Changing a minibinder against Mitotic-spindle organizing protein 1

The target was human Mitotic-spindle organizing protein 1.

Target sequence: ASSSGAGAAAAAAAANLNAVRETMDVLLEISRILNTGLDMETLSICVRLCEQGINPEALSSVIKELRKATEALKAAENMTS

Starting binder sequence: LNLPPAARNVLIVIINVPPGGGGVEAFRNPRLRRRLMRRLGRIMAASAPIENAERVRRDLLLLLRNFSPQDKADFFEAFDEEIARKRRRAAQ

Predicted complex (target, then binder):
């Protein structure tokens, strides 16, 4: 019996989950520091898009423009009450 | 070096997204807003592998969840057009 094998597989899975969580925490922290306005849900969507083969330069261009558009909506709502 | 490859790509996204504020001219002009949304839809479709187009489309719908129905229509009309073009070329 190779209990170290079973323990190694469990430890590897736990390490992987921790790495993903740390990755998401780092991305969120950088997003907050840079005041990007990107929340955890948006960052998760970005990760999925990149996993599916989306080019990060293309994605960053789209996110940049969508964020500008979102802020313009807020400004317009305030002006037209 | 425990970062998944997709996470490194998202770091590129975050670094290239500037701090908030400013940049609203195109959104206030309806013609420019429509052209912008269509351009963004084409950019995403050009980048999306054909085999993942449906998954990409679903995730993009979530990304745009707070946008108007017209903005979504403009975006996805252009997205779908480009995906269809790519599929036709792949079939030739």
């Amino acid at each position: 019996a190779s209990s170290s094998g079973a323990g190694a597989a469990a430890a590897a899975a736990a390490a992987n989950l921790n790495a993903v969580r740390e990755t998401m925490d780092v991305l969120l922290e950088i997003s907050r520091i840079l005041n990007t306005g990107l929340d955890m849900e948006t960052l998760s969507i970005c990760v999925r898009l990149c996993e599916q083969g989306i080019n990060p330069e293309a994605l960053s261009s789209v996110i940049k423009e969508l964020r500008k558009a979102t802020e313009a909506l807020k400004a317009a709502e305030n002006m037209t009450s | 070096l425990n970062l998944p490859p997709a996470a490194r790509n998202v770091l590129i996204v975050i670094i290239n997204v500037p701090p908030g504020g400013g940049g609203v001219e195109a959104f206030r002009n309806p013609r420019l807003r429509r052209r912008l949304m269509r351009r963004l839809g084409r950019i995403m479709a050009a980048s999306a592998p054909i085999e993942n187009a449906e998954r990409v489309r679903r995730d993009l719908l979530l990304l745009l969840r707070n946008f108007s129905p017209q903005d979504k229509a403009d975006f996805f009309e252009a997205f779908d057009e480009e995906i269809a073009r790519k599929r036709r070329r792949a079939a030739q």

Every structure and outcome here was computed rather than measured, with each effect drawn from a comparison of predicted interface scores.

The first candidate changed L62→R in the binder's fourth helix, and scored about level with the parent, meaning the best design so far, here the starting one. The leucine had only grazed target I45 and R48. Arginine formed a salt bridge with target E41 but also brought its positive charge near R48, so attraction and repulsion may have cancelled. The change was not kept.

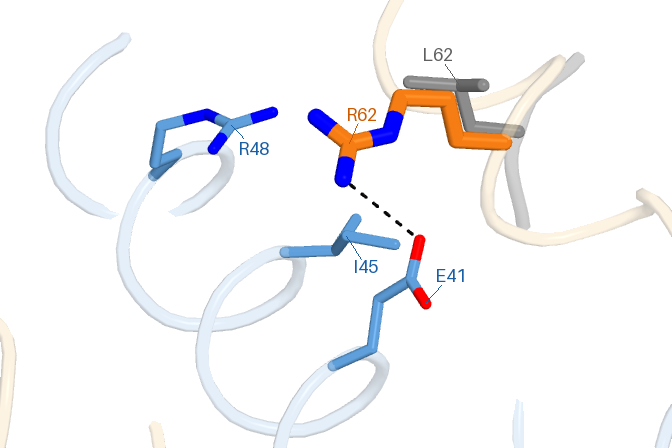
Binder L62→R beside target E41, I45 and R48, with the old side chain in gray, the new one in orange and target residues in blue. In every panel, a dashed line is a polar contact in that particular model; a bond that most other predictions lack is treated as absent in the text.

The next candidate combined N2→E, I14→K and R55→Y, and the predicted effect was neutral. In the first helix, binder I14 had nestled among target L27, I30, S31 and L43, a mostly greasy patch ill suited to a charge. The binder shifted, and K14 lay instead against target S60, I63 and the like-charged R67. Binder E2 gained a hydrogen bond to target N16, and binder Y55 leaned on target Q52, perhaps offsetting the losses. The parent stayed.

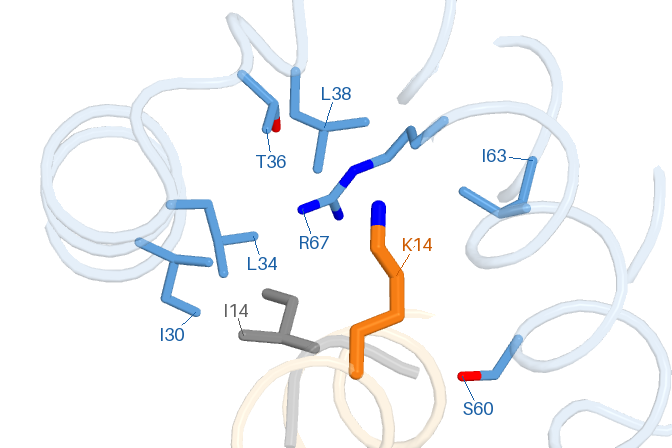
Binder I14→K with target I30, L34, T36, L38, S60, I63 and R67.

With I12→G, G23→E and M44→L, the modelled interface held about steady. Glycine gave up the contact with target P56, while E23, like the glycine before it, merely brushed target K68. In the third helix, binder M44 had spanned target I54, A58, L59 and V62, whereas the shorter leucine kept only V62. New contacts, including binder I15 with target L34, may have compensated. None of these changes was kept.

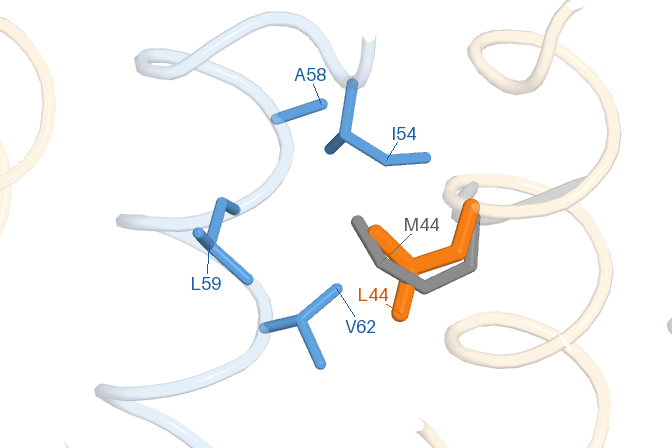
Binder M44→L with target I54, A58, L59 and V62.

Combining P18→A, M44→L and S47→A was predicted to diminish binding greatly. In the parent, binder P18 touched target K64 and made a backbone hydrogen bond to R67, while binder S47 bonded to the backbone of target N55. The candidate could not be placed reliably on the target, so its contacts offered no explanation.

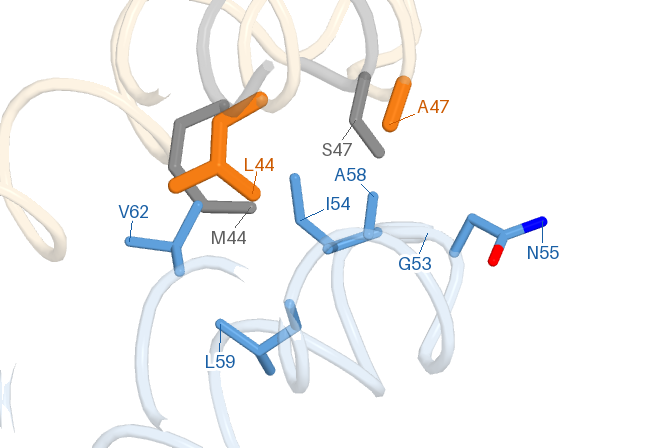
Binder M44→L and S47→A with target G53, I54, N55, A58, L59 and V62.

For P18→A, G20→L and V24→F, the predicted effect was strongly negative. Binder G20 and V24 had only skimmed the target, and no trustworthy arrangement emerged after the changes. Proline restricts a backbone and glycine frees it, so replacing both might have reshaped the loop after the first helix.

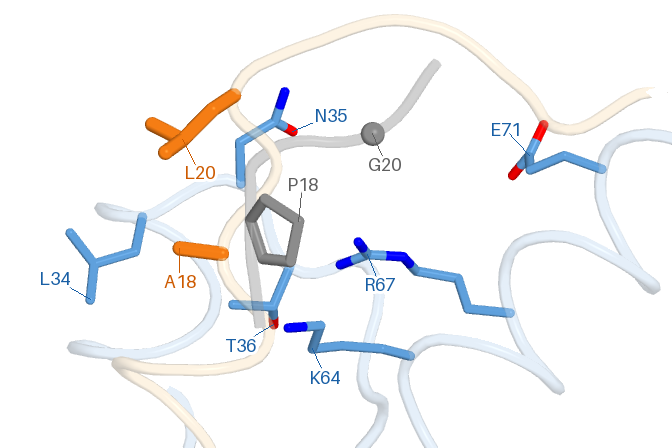
Binder P18→A and G20→L with target L34, N35, T36, K64, R67 and E71.

A candidate carrying P18→V, P19→Q and L63→M was slightly inferior by the score. Both prolines had made backbone hydrogen bonds to target R67. Afterwards, the valine rested on target L34 and the glutamine had no lasting partner. Binder M63 kept the leucine's contacts with target I45, I63 and L66, which points tentatively to the loop as the source of the small loss.

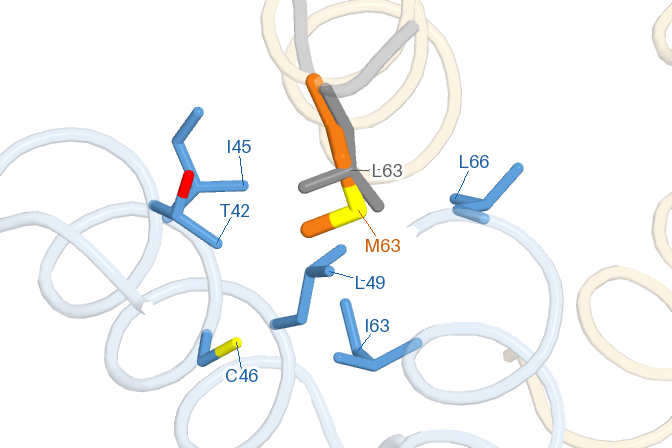
Binder L63→M with target T42, I45, C46, L49, I63 and L66.

The single change V17→I left predicted binding essentially unchanged. This loop residue still met target T36 and I63, but no longer R67, and binder P18 lost its backbone bond to that arginine. The extra carbon brought no evident net gain, and the starting design remained the parent.

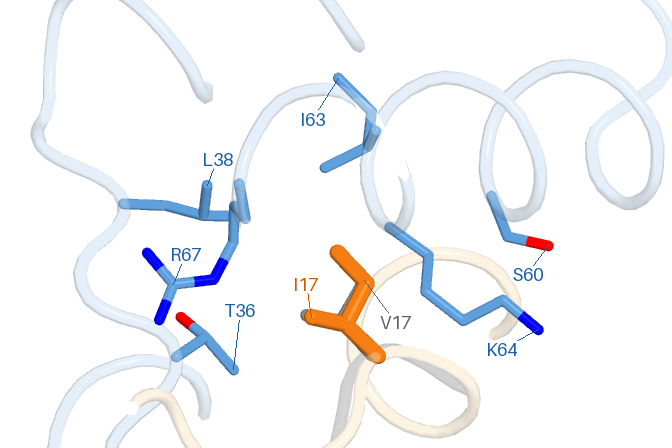
Binder V17→I with target T36, L38, S60, I63, K64 and R67.

Next came P18→E, F27→M and D59→L, and the modelled interface improved slightly. Binder E18 had no persistent contact, and M27, in the second helix, lay on target A69 and A72 where phenylalanine had reached A69 and L73. In the fourth helix, L59 gave up the aspartate's salt bridge to target R48 but stayed against R48 and L49. Leucine may suit that neighbouring leucine and the arginine's hydrocarbon stem, though no change was tested alone. All three passed into the new parent.

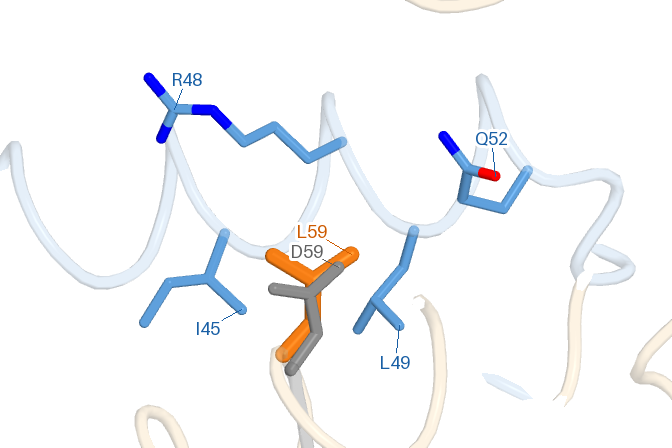
Binder D59→L with target I45, R48, L49 and Q52.

Adding L11→I, V17→I and L62→R was predicted to boost binding. Binder I11 reached target L27 as well as I30, and binder I17 added target L38 to its contacts with I63 and R67. Binder R62 kept touching target I45 and bridged to E41, still near R48. Two of these changes had been neutral alone in the starting design, so the gain could reflect I11, the combination or the altered parent. All three were carried forward.

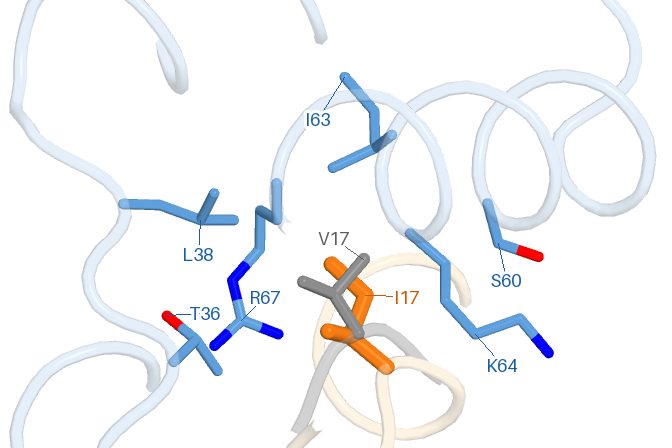
Binder V17→I with target T36, L38, S60, I63, K64 and R67.

With E18→A alone, the modelled interface deteriorated sharply. In this parent, binder E18 made a backbone hydrogen bond to target R67, whereas alanine only grazed target L34, T36 and R67. Farther away, binder P49 and N52 stopped nestling against target Q52. Alanine can make the same backbone bond, so an effect on loop shape seems more plausible than the loss of a direct side-chain contact.

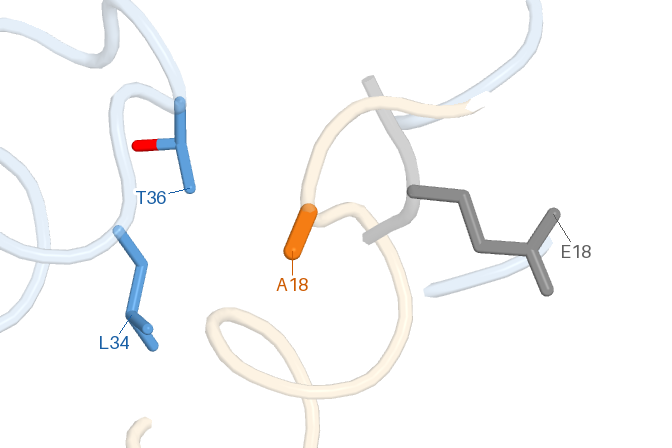
Binder E18→A with target L34 and T36.

The change I14→L had a slightly positive predicted effect. Leucine kept target I30, S31 and L43 and exchanged L27 for T36, while binder A7 picked up target L27 and binder L3 met target V26. Moving the side chain's branch outward preserves its greasy character and generally suits a helix, and may have let the first helix settle better. This candidate became the parent.

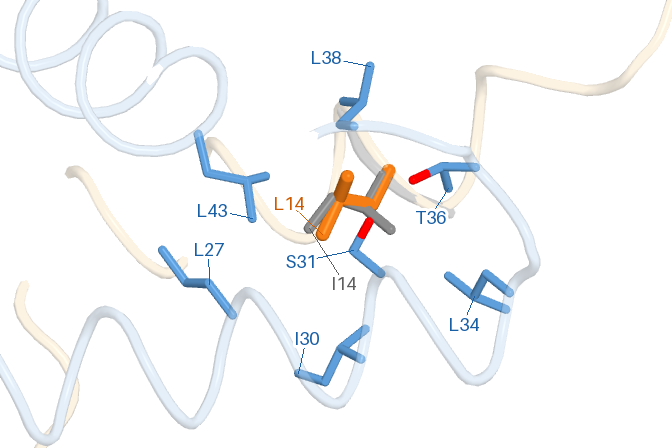
Binder I14→L with target L27, I30, S31, L34, T36, L38 and L43.

The candidate with V10→P, M37→I and M44→F was far inferior by the score. Binder V10 had sat against target L27, C46 and V47, binder M44 against target I54 and V62, and binder M37 had hardly reached target L66. No dependable complex was predicted. Proline within a helix is a natural suspect because it lacks a backbone hydrogen-bond donor, but the other changes could also have contributed.

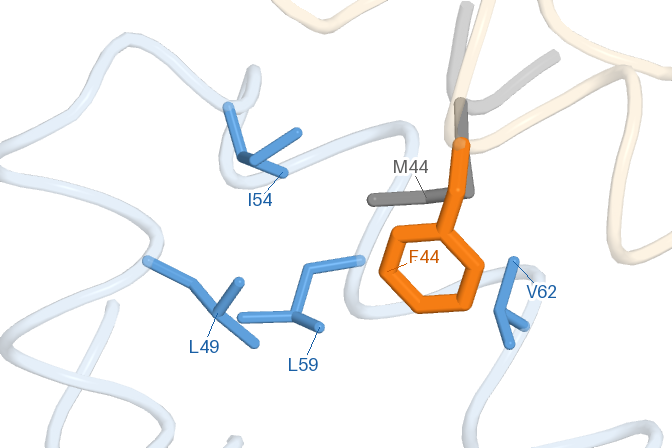
Binder M44→F with target L49, I54, L59 and V62.

Together, N52→Y, R55→T and V56→L were predicted to diminish binding severely. All three original residues, on the binder's fourth helix, had touched target Q52, and the asparagine also hydrogen-bonded to its backbone. The candidate's placement was too uncertain to interpret, although the larger tyrosine and leucine might have crowded this spot.

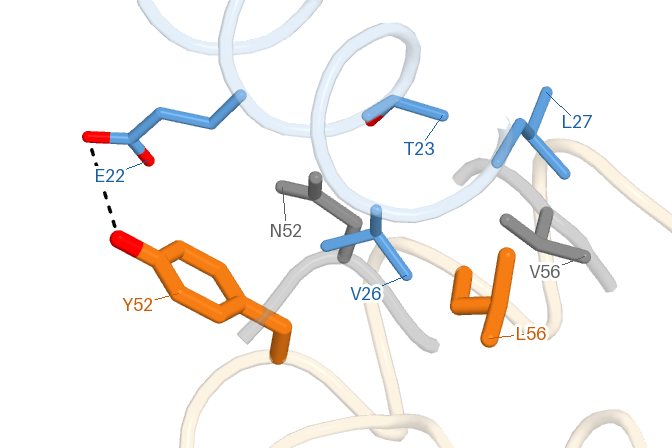
Binder V56→L and N52→Y with target E22, T23, V26 and L27, the old binder overlaid on the new pose.

For L3→T, the predicted effect was negative. Near the binder's N terminus, leucine had rested on target V26, while the smaller, more polar threonine found no steady partner. Binder A6 also lost target C50 and E51, and binder A7 lost target L27. The leucine may have helped seat the start of the first helix.

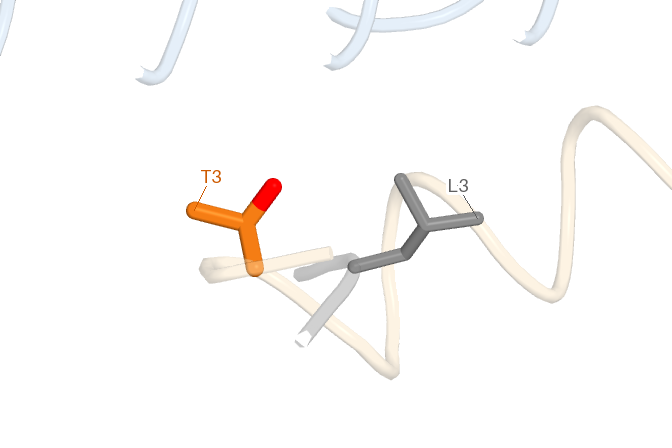
Binder L3→T, the old binder overlaid on the new pose, with no target residue near enough to draw.

Changing V13→T made the modelled interface deteriorate. In the first helix, valine had fitted against target P56, L59 and S60, and threonine kept only the latter two. The side chains are similar in shape, so the likely cost was putting a hydroxyl in place of a methyl on a largely nonpolar surface.

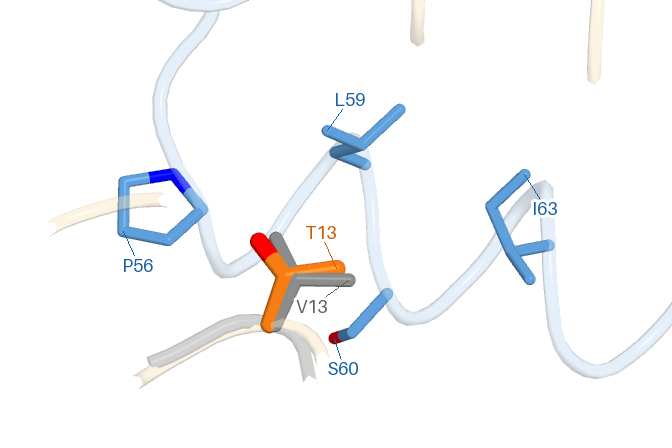
Binder V13→T with target P56, L59, S60 and I63.

The combination L59→W, R62→W and L63→F had a strongly negative predicted effect. Binder W59 added target I45 to its neighbours, and binder F63 added target T42. However, W62 could not keep the salt bridge to target E41, and binder R65 lost its bridge to target D39. Lost charge pairing or excess bulk on the fourth helix may have outweighed the wider contact.

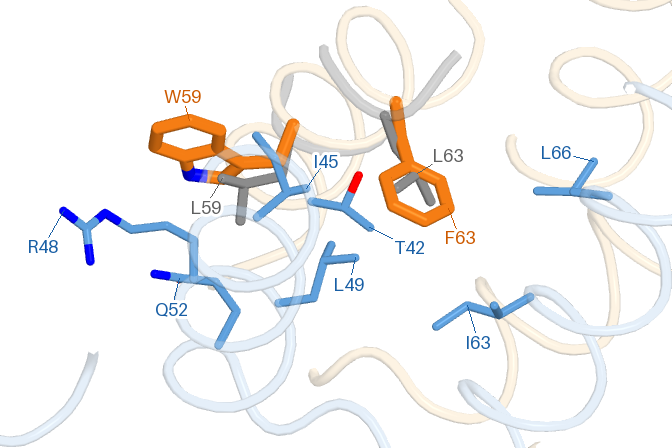
Binder L63→F and L59→W with target T42, I45, R48, L49, Q52, I63 and L66.

A candidate with L3→I, V10→D and V13→L was inferior to the parent by the score. The binder shifted: its D10 left the hydrophobic patch of target L27, C46 and V47 and ended up near the like-charged target E57. Binder L13 had no stable contact, and binder I3 moved from target V26 to E22 and P56. The cost of burying aspartate could explain the move, though that change was not isolated.

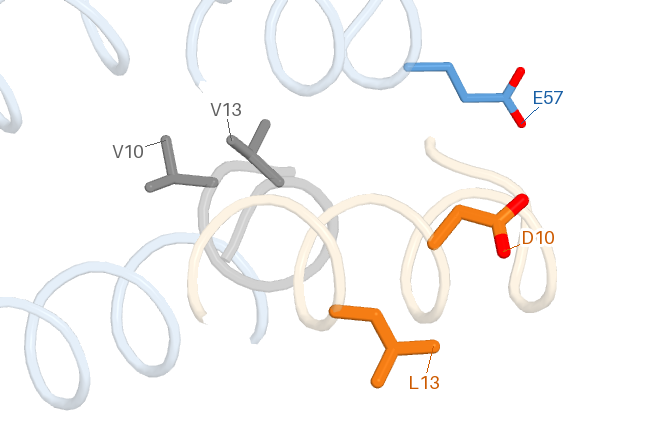
Binder V10→D and V13→L with target E57, the old binder overlaid on the new pose.

The change P19→E made no appreciable difference to predicted binding. Proline had only brushed target R67, and glutamate held no lasting contact. The backbone bond to that arginine passed from binder E18 to I17, suggesting that the loop could adjust. The parent was retained.

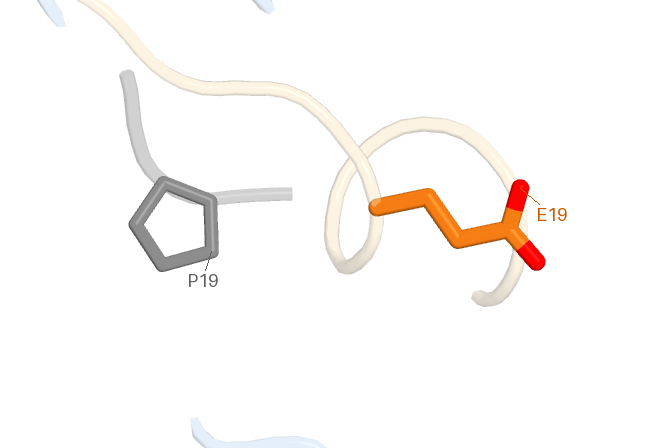
Binder P19→E, the old binder overlaid on the new pose, with no target residue near enough to draw.

The best design overall was the candidate that introduced I14→L, which also carried L11→I, V17→I, P18→E, F27→M, D59→L and L62→R. It was far superior to the start by the score, and its interface was predicted with confidence.

Final binder sequence: LNLPPAARNVIIVLINIEPGGGGVEAMRNPRLRRRLMRRLGRIMAASAPIENAERVRRLLLRLLRNFSPQDKADFFEAFDEEIARKRRRAAQ

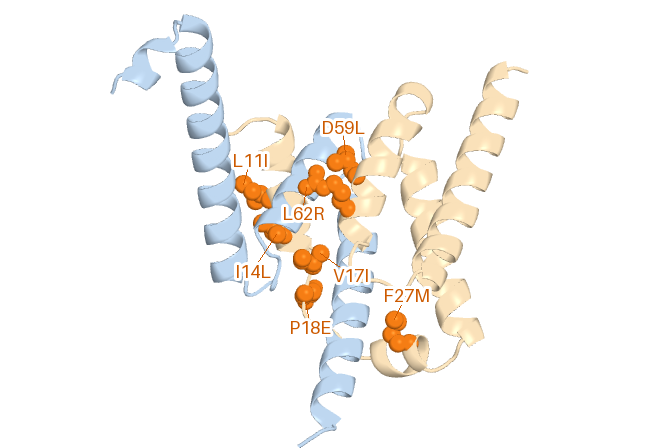
The whole final complex, with the target in pale blue, the binder in pale orange and side chains that differ from the start as orange spheres.

Against this target, the predictions favored a broad surface of medium-sized hydrophobic side chains. On the binder's first helix, V10, I11 and L14 covered the patch around target L27, I30, L43 and V47, while binder V13 met target P56 and L59, and binder L3 met target V26. Binder I17, M27, L40, I43, M44 and L63 lined the target's surface from I54 to A72, and binder L59 and L60 covered target L49. Polar residues supplied specific pairings: binder S47 and N52 bonded to the target's backbone, and binder R62 and R65 faced the acidic patch of target D39 and E41. Many of these roles rest on modelled contacts or grouped changes alone.

Single changes gave the clearest preferences, with the predictions favoring leucine slightly over isoleucine at binder position 14, the hydrophobic residues over threonine at 3 and 13, and glutamate strongly over alanine at 18. Grouped changes argued, less certainly, against proline or aspartate at 10, against remodelling the binder residues around target Q52, and against loading the fourth helix with large aromatic rings.